# Nanobody edits against a TIGR02444 family protein

The target is a TIGR02444 family protein from Hyphomicrobiales.

Target sequence: MSPLPAHPAWNFVTRLYAAPDVAPACMRLQRLYDIDVTLMLFCLWRGSVCEAPLAPHLPNLMATAATWRISAVLPIRQTRMWLKAESASDPTMEGLYQRVLTAEIECEQGELLALTQHAEALCEGISEGPFPAVMAANLSGYLHAAGIAPTEADRTDMALILTAARG

Starting nanobody, numbered sequentially along the chain: QVKLQESGGGLVQPGESLTLSCAVSVRSFSLFEMGWYRQAPGKQREMVASIYSPTDIYYLDSVKGRFTVSRDNTKNTVKLQMNSLKPEDTAIYYCNAEHIGLGLRRDYWGQGTQVTVSS

The predicted pose of the binder on its target:
Amino acid sequence: MSPLPAHPAWNFVTRLYAAPDVAPACMRLQRLYDIDVTLMLFCLWRGSVCEAPLAPHLPNLMATAATWRISAVLPIRQTRMWLKAESASDPTMEGLYQRVLTAEIECEQGELLALTQHAEALCEGISEGPFPAVMAANLSGYLHAAGIAPTEADRTDMALILTAARG
Amino acid sequence: QVKLQESGGGLVQPGESLTLSCAVSVRSFSLFEMGWYRQAPGKQREMVASIYSPTDIYYLDSVKGRFTVSRDNTKNTVKLQMNSLKPEDTAIYYCNAEHIGLGLRRDYWGQGTQVTVSS
Repeated sequence: MSPLPAHPAWNFVTRLYAAPDVAPACMRLQRLYDIDVTLMLFCLWRGSVCEAPLAPHLPNLMATAATWRISAVLPIRQTRMWLKAESASDPTMEGLYQRVLTAEIECEQGELLALTQHAEALCEGISEGPFPAVMAANLSGYLHAAGIAPTEADRTDMALILTAARG
Repeated sequence: QVKLQESGGGLVQPGESLTLSCAVSVRSFSLFEMGWYRQAPGKQREMVASIYSPTDIYYLDSVKGRFTVSRDNTKNTVKLQMNSLKPEDTAIYYCNAEHIGLGLRRDYWGQGTQVTVSS
């Protein structure tokens, strides 16, 4: 059970990531461009609850996400991968592996919570969404802010993610 | 339906080589960390090698320098080149595909292929 507080953004991004074909589309973009999948899906969540465009705030959000990724998410992922190898032949290490695996997921959740603190301050008094055009603009805006000019294949993946996010 | 099918096992003499192959029928094969595990009779299963990307490769200490893991994301295959085989390498070898992220965990195993190195 996660010690972190519940947040609608986490429910949204985890449900979206689990939707058919969404994880592969996200990971193709991540591997090709080194984008932050947690932040990318957060941009879609923000368009589901906030009518204001996210683009003016992306530099700050990207810096926050980068700090979490560099300081927490990637290091604990490397530790988990090492422990998977070490614990394969040692049952006393299996429990440690599982705890670190759980902590890796919680670091991703912590990153998301940090992003919500910035977004909530930027959009108080939100109208009820979703705002599909804003969701699409936020996704495109994130890729642009990351220096990406989408190819046809990228736009196919983006459309797949957007369709899953709207349903 | 996800299937992992290992091939290439068999009976060999010490010092010989074998190549194990795993054909994987998953959507978006590149999403998965691929691994080879082995289990000898009366022993616990152990990871032999794993590969996520060309820079994320891990080996069991006792096989370093002798075994090489590789993957082909266009053919959805992972291979284990086993050189300088020893009787201690005798085991059933299993292919594994795993993904962890954003609360999602997917974990798939093959049926295994027997490798026997005669003493």

All structures and outcomes here come from computational prediction of the interface, and none is measured.

## Candidate 1: Ser28Gly + Gly103Asn + Arg105Ser

Ser28Gly + Gly103Asn + Arg105Ser is expected to weaken binding greatly. In the starting design, the first baseline, CDR1 Ser28 rests on target Pro24, while CDR3 Gly103 and Arg105 only graze the target. The variant has no reliable placement, so its contacts cannot reveal which edit is responsible.

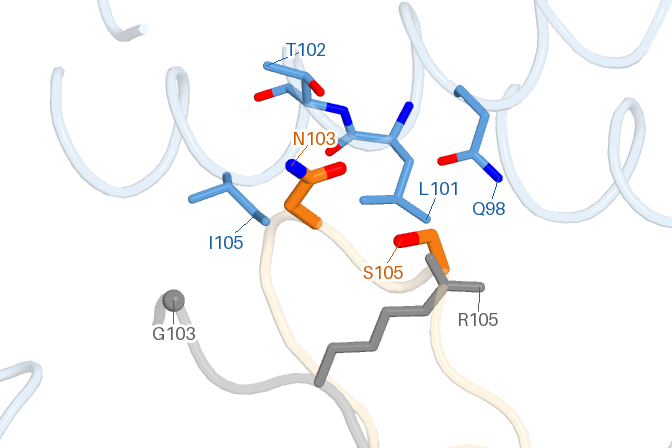
Gly103Asn and Arg105Ser overlaid on the earlier pose near target Gln98, Leu101, Thr102 and Ile105, with old side chains gray, new ones orange and target residues blue. Throughout, dashed lines are the polar contacts of just the one model drawn; the description keeps to bonds found in a majority of the models.

## Candidate 2: Gly103Ala

For Gly103Ala, the predicted verdict is a severely impaired binder. Gly103 brushes target Trp10, Ile105 and Glu108, and adding just a methyl group leaves the complex without a dependable pose. The loop may need a backbone shape that only glycine adopts easily, or there may be no room for a side chain.

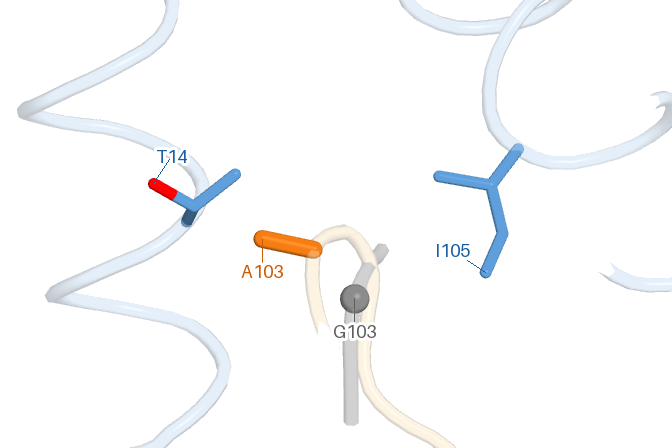
Gly103Ala with target Thr14 and Ile105.

## Candidate 3: Gly101Arg

The computed change in binding for Gly101Arg is a large increase. This CDR3 glycine hardly reaches target Tyr17 and Glu108. Arginine lies against target Tyr17, Met27 and Arg77, hydrogen-bonds to Gln30 and forms a salt bridge with Glu108. Binder Leu102 also gains target Val13.

The long side chain appears to fill unused space and bring its charged tip to suitable partners, outweighing any repulsion from target Arg77. This becomes the baseline.

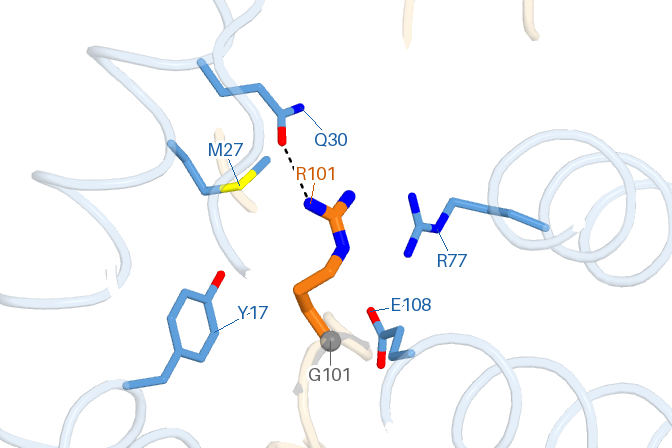
Gly101Arg with target Tyr17, Met27, Gln30, Arg77 and Glu108.

## Candidate 4: Leu31Phe + Asp107Asn

Leu31Phe + Asp107Asn is expected to improve binding. In CDR1, Leu31 covers target Ala23, Pro24 and Met27, whereas phenylalanine covers Met27 and Arg31. Binder Arg27 gains target Pro24 and a salt bridge to Asp157, and binder Ser28 hydrogen-bonds to the Pro24 backbone.

CDR3 position 107 has no lasting contact in either form. A reseated CDR1 may explain the gain, but the edits cannot be separated. Both enter the baseline.

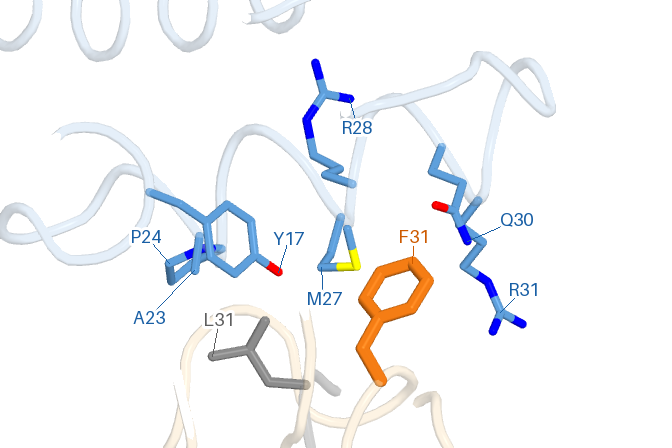
Leu31Phe with target Ala23, Pro24, Met27 and Arg31.

## Candidate 5: His99Ile + Leu102Lys

His99Ile + Leu102Lys yields an impaired binder in the prediction. In CDR3, His99 hydrogen-bonds to target Tyr17 and touches Met27, and isoleucine keeps neither contact. Leu102 nestles among target Trp10, Val13, Tyr17, Thr38 and Glu108, with a backbone hydrogen bond to Glu108. Lysine reaches only target Thr102, and the pose shifts.

A charge probably suits this largely nonpolar pocket poorly, though either edit could drive the loss.

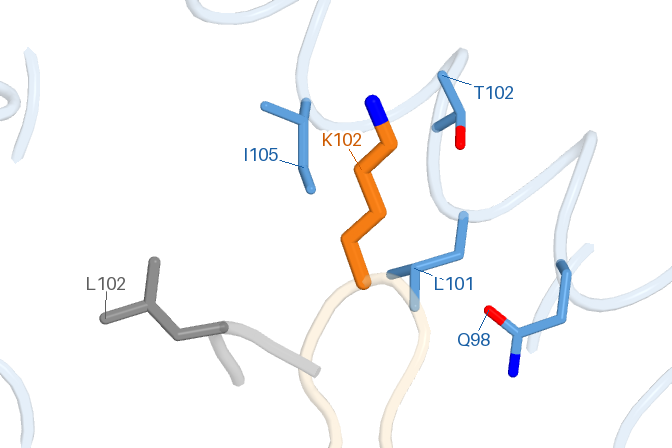
Leu102Lys with target Gln98, Leu101, Thr102 and Ile105, the old binder overlaid on the new pose.

## Candidate 6: Ser30Arg + Tyr58Arg + Glu98Gln

Modelled binding with Ser30Arg + Tyr58Arg + Glu98Gln shows a large decrease. CDR1 Ser30 gives up its hydrogen bond to target Arg31, and its replacement sits beside the like-charged target Arg28. In CDR2, Tyr58 spans target Met81, Trp82 and Ala85, while arginine keeps only Met81 and hydrogen-bonds to Gln78. CDR3 Gln98 trades the salt bridge with target Lys84 for hydrogen bonds to Lys84 and Tyr97.

Each edit makes the binder more positive against a surface rich in basic residues, a plausible shared cause.

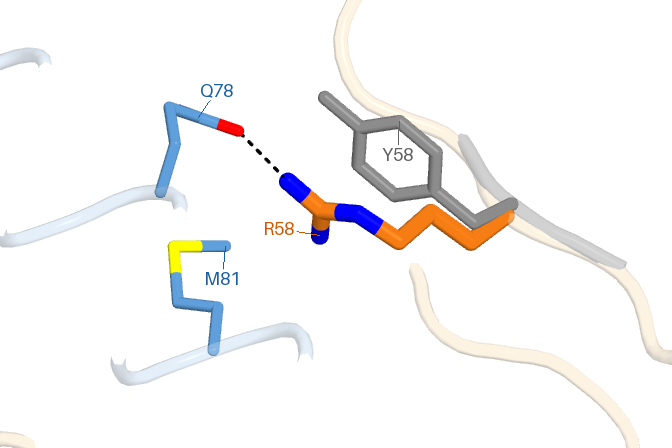
Tyr58Arg with target Gln78 and Met81, the old binder overlaid on the new pose.

## Candidate 7: Tyr58Met

Tyr58Met is expected to weaken binding. Methionine retains target Met81 and Trp82 but loses Ala85, suggesting that a broad ring covers this helix better than a flexible chain.

The CDR1 contacts with target Pro24 and Asp157 also disappear. They vanish in candidates 5 and 6 too, so they seem sensitive to edits in general.

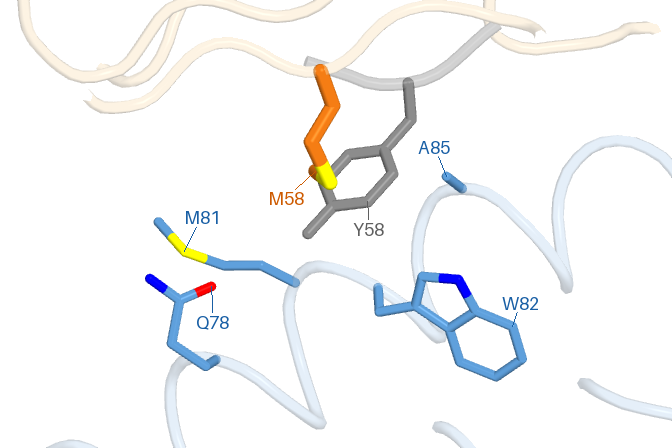
Tyr58Met with target Gln78, Met81, Trp82 and Ala85.

## Candidate 8: Phe31Leu + Ile100Asn + Leu102Ile

The predicted verdict on Phe31Leu + Ile100Asn + Leu102Ile is a greatly impaired binder. Leu31 keeps target Met27 and exchanges Arg31 for Ala23. In CDR3, Ile100 contacts target Arg80 and Leu101, but asparagine holds only Leu101. Ile102 stays in the pocket with its backbone bond to target Glu108, gaining Thr14 and Val37 while losing Thr38.

A polar amide against a nonpolar patch may be costly, as may the altered pocket fit, but these modest contact changes do not fully explain so large a drop.

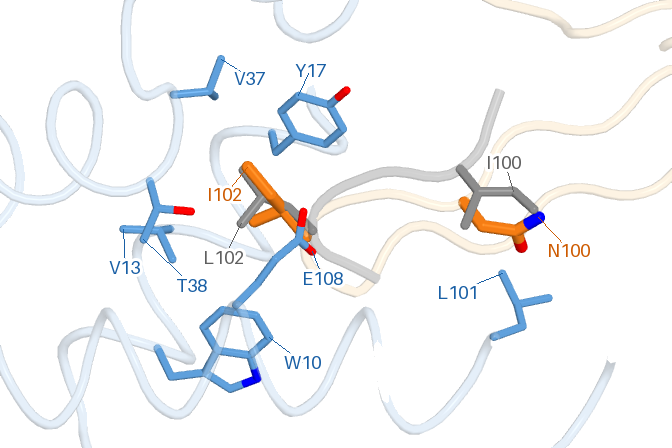
Leu102Ile and Ile100Asn with target Trp10, Val13, Tyr17, Val37, Thr38, Leu101 and Glu108.

## Candidate 9: Tyr58Leu + Leu104Phe

The computed change in binding for Tyr58Leu + Leu104Phe is a decrease. Leu58 only skims target Met81 and Trp82 and misses Ala85. In CDR3, Phe104 meets the same target residues as leucine, Tyr17 and Ala18. Losing the ring at position 58 is the likelier cause, consistent with Tyr58Met.

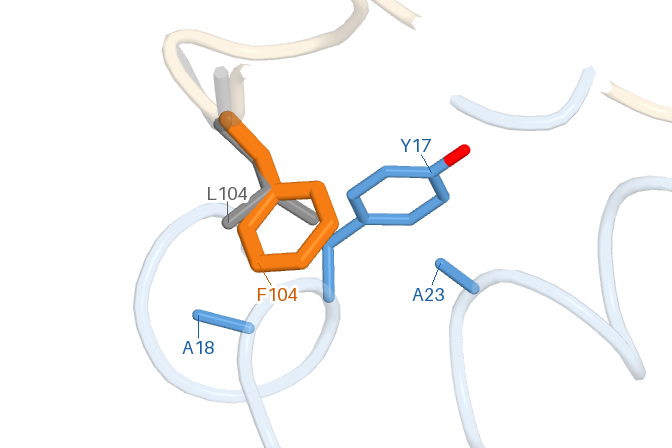
Leu104Phe with target Tyr17, Ala18 and Ala23.

## Candidate 10: Asp56Asn + His99Ser + Leu102Val

Asp56Asn + His99Ser + Leu102Val is expected to reduce binding. CDR2 Asp56 hydrogen-bonds to target Gln78 and touches Met81, whereas asparagine rests on Arg77. Ser99 loses target Tyr17 and Met27. As the pose shifts, Val102 leaves the pocket for target Leu101. The shorter CDR3 side chains may fail to anchor the loop, although no edit is isolated.

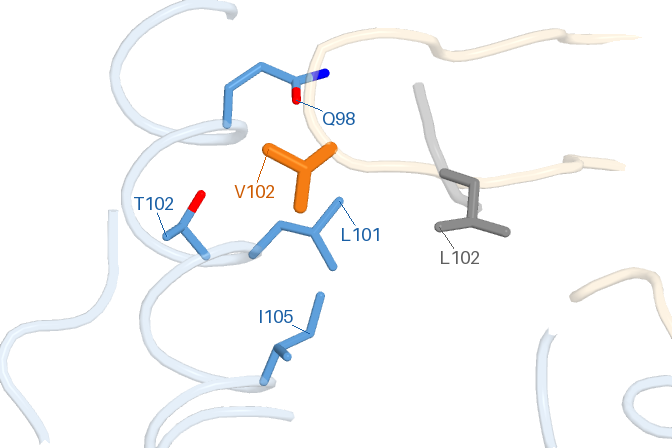
Leu102Val with target Gln98, Leu101, Thr102 and Ile105, the old binder overlaid on the new pose.

## Candidate 11: Phe31Leu + Phe32Trp + Glu98Asp

Phe31Leu + Phe32Trp + Glu98Asp gives an improved binder in the prediction. Leu31 keeps target Met27 and Arg31 and adds Gln30. CDR1 Phe32 has no persistent contact, but the larger tryptophan reaches target Met27. Asp98 preserves the salt bridge to target Lys84.

Binder Ser28 moves its hydrogen bond from the backbone of target Pro24 to that of Arg28. Binder His99 loses its bond to target Tyr17, and binder Ile100 loses target Arg80. Fuller coverage of target Met27 may outweigh these losses. All three edits enter the baseline.

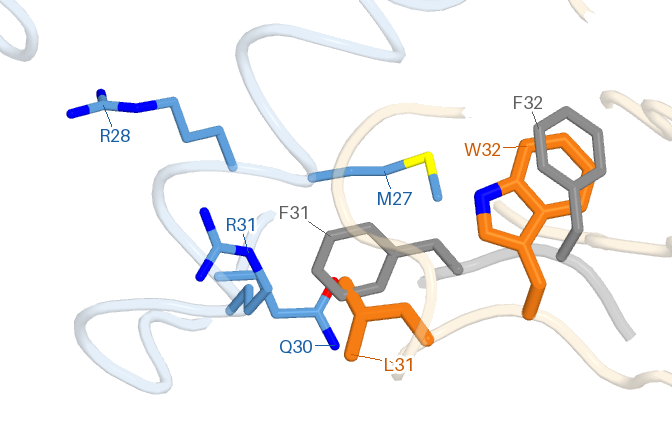
Phe31Leu and Phe32Trp with target Met27, Arg28, Gln30 and Arg31.

## Candidate 12: Ile100Leu

Modelled binding with Ile100Leu shows essentially no change. Leucine keeps target Leu101 and adds Ile105. This nonpolar patch seems to accept either isomer, and the baseline retains isoleucine.

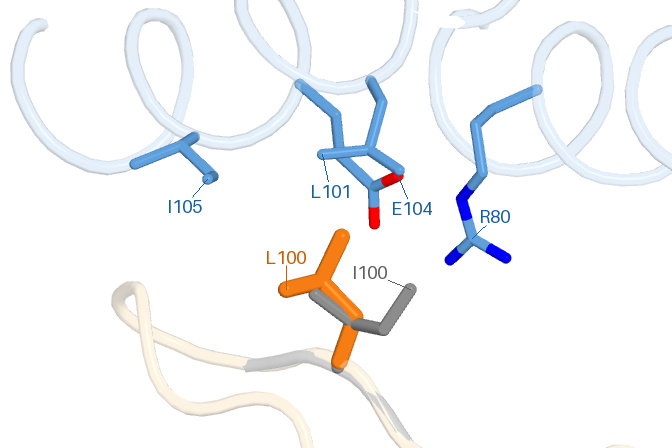
Ile100Leu with target Arg80, Leu101, Glu104 and Ile105.

## Candidate 13: His99Met + Leu102Phe + Gly103Trp

His99Met + Leu102Phe + Gly103Trp is expected to weaken binding sharply. In the baseline, His99 touches target Met27, Leu102 fills the pocket by target Trp10, and Gly103 grazes target Ile105 and Glu108. The variant cannot be placed with confidence. Since even alanine is disruptive at position 103, tryptophan there may be enough to explain this.

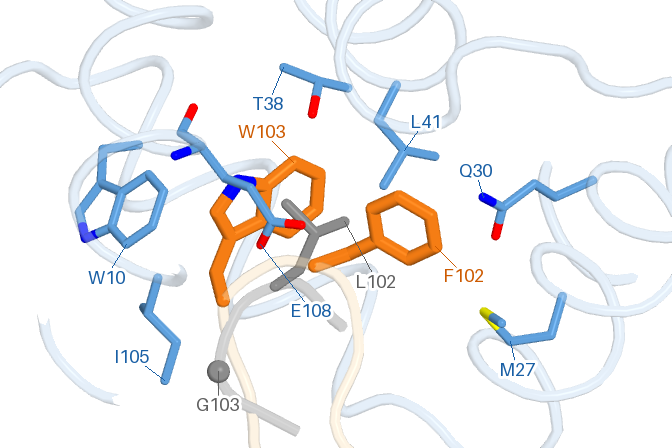
Leu102Phe and Gly103Trp with target Trp10, Met27, Gln30, Thr38, Leu41, Ile105 and Glu108.

## Candidate 14: His99Phe

For His99Phe, the predicted verdict is an impaired binder. Phenylalanine keeps target Met27 and adds Tyr17. However, binder Arg101 loses its hydrogen bond to target Gln30 and approaches the like-charged Arg80. Binder Leu31 also loses target Arg31, and framework Leu60 loses target Ser89. The new ring appears to gain its contact by disturbing other parts of the interface.

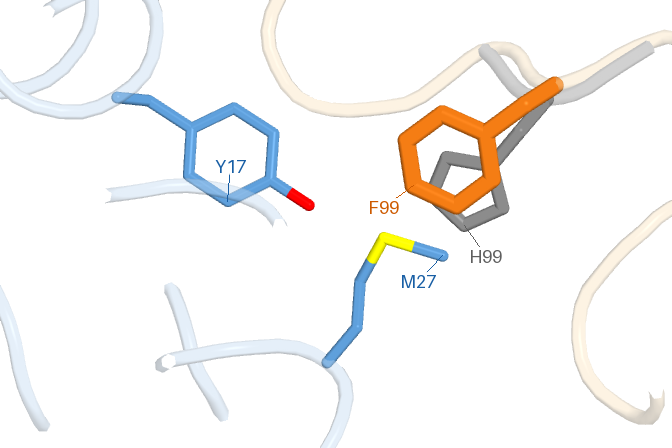
His99Phe with target Tyr17 and Met27.

## Candidate 15: Asp98Glu

The computed change in binding for Asp98Glu is negligible. Both acids pair with target Lys84. Binder Arg105 loses a hydrogen bond to target Tyr97 but also escapes the like charge of Lys84, effects that may cancel.

The baseline keeps aspartate. The tie suggests that the gain in candidate 11 comes mainly from its CDR1 edits.

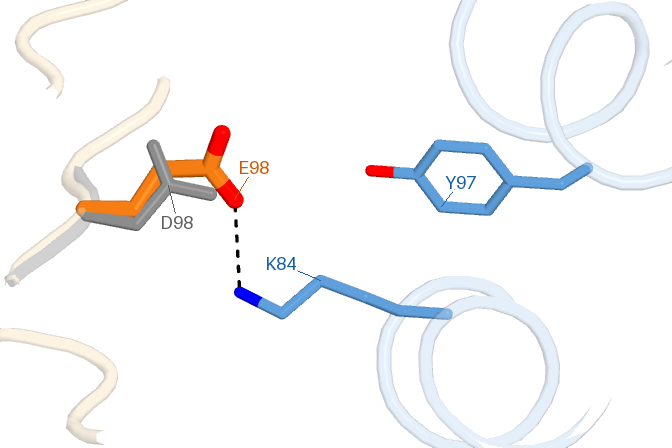
Asp98Glu with target Lys84 and Tyr97.

## Candidate 16: Arg27His + Gly103Trp + Arg105Asp

Arg27His + Gly103Trp + Arg105Asp is expected to weaken binding severely. In the baseline, Arg27 lies against target Pro24 and Arg28 and pairs with Asp157, while Arg105 hydrogen-bonds to target Tyr97. No trustworthy pose emerges for the variant. Replacing Gly103 is again a likely cause, so little can be concluded about either arginine.

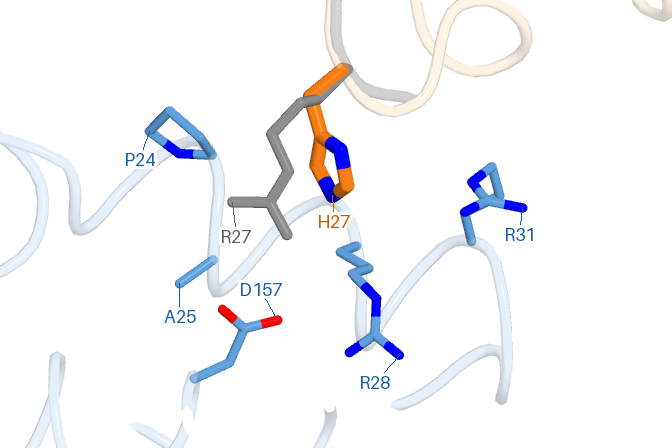
Arg27His overlaid on the earlier pose, with target Pro24, Ala25, Arg28, Arg31 and Asp157.

## The resulting design

The best design overall is candidate 11, which carries Phe32Trp + Glu98Asp + Gly101Arg + Asp107Asn, with position 31 back at leucine. It has a confidently modelled interface and is predicted to bind far better than the starting nanobody.

Final sequence: QVKLQESGGGLVQPGESLTLSCAVSVRSFSLWEMGWYRQAPGKQREMVASIYSPTDIYYLDSVKGRFTVSRDNTKNTVKLQMNSLKPEDTAIYYCNADHIRLGLRRNYWGQGTQVTVSS

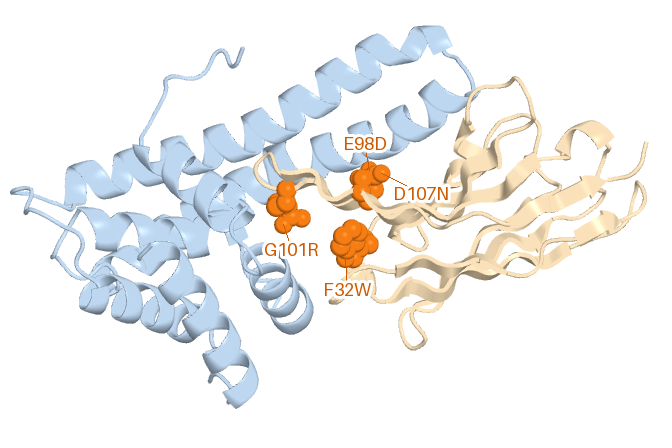
The whole final complex, with the target pale blue, the binder pale orange and side chains that differ from the start as orange spheres.

## What this target wants from a binder

In CDR3, the predictions favor arginine at position 101, reaching target Gln30 and Glu108, and leucine at 102, in the pocket by target Trp10, Val13 and Tyr17. They favor glycine at 103, histidine at 99, isoleucine or leucine at 100, and either acid at 98 to meet target Lys84.

In CDR1, they favor Leu31 with Trp32 over target Met27, alongside Arg27 paired with target Asp157. Binder Glu33, never edited, forms salt bridges with target Arg80 and Lys84. In CDR2, they favor the ring of Tyr58 across target Met81, Trp82 and Ala85.

The predictions most clearly disfavor a side chain at binder position 103, phenylalanine at 99 and loss of the ring at 58. Evidence from combined edits also argues against replacing Leu102, making position 100 polar, or adding positive charge near the target's basic residues without an acidic partner in reach.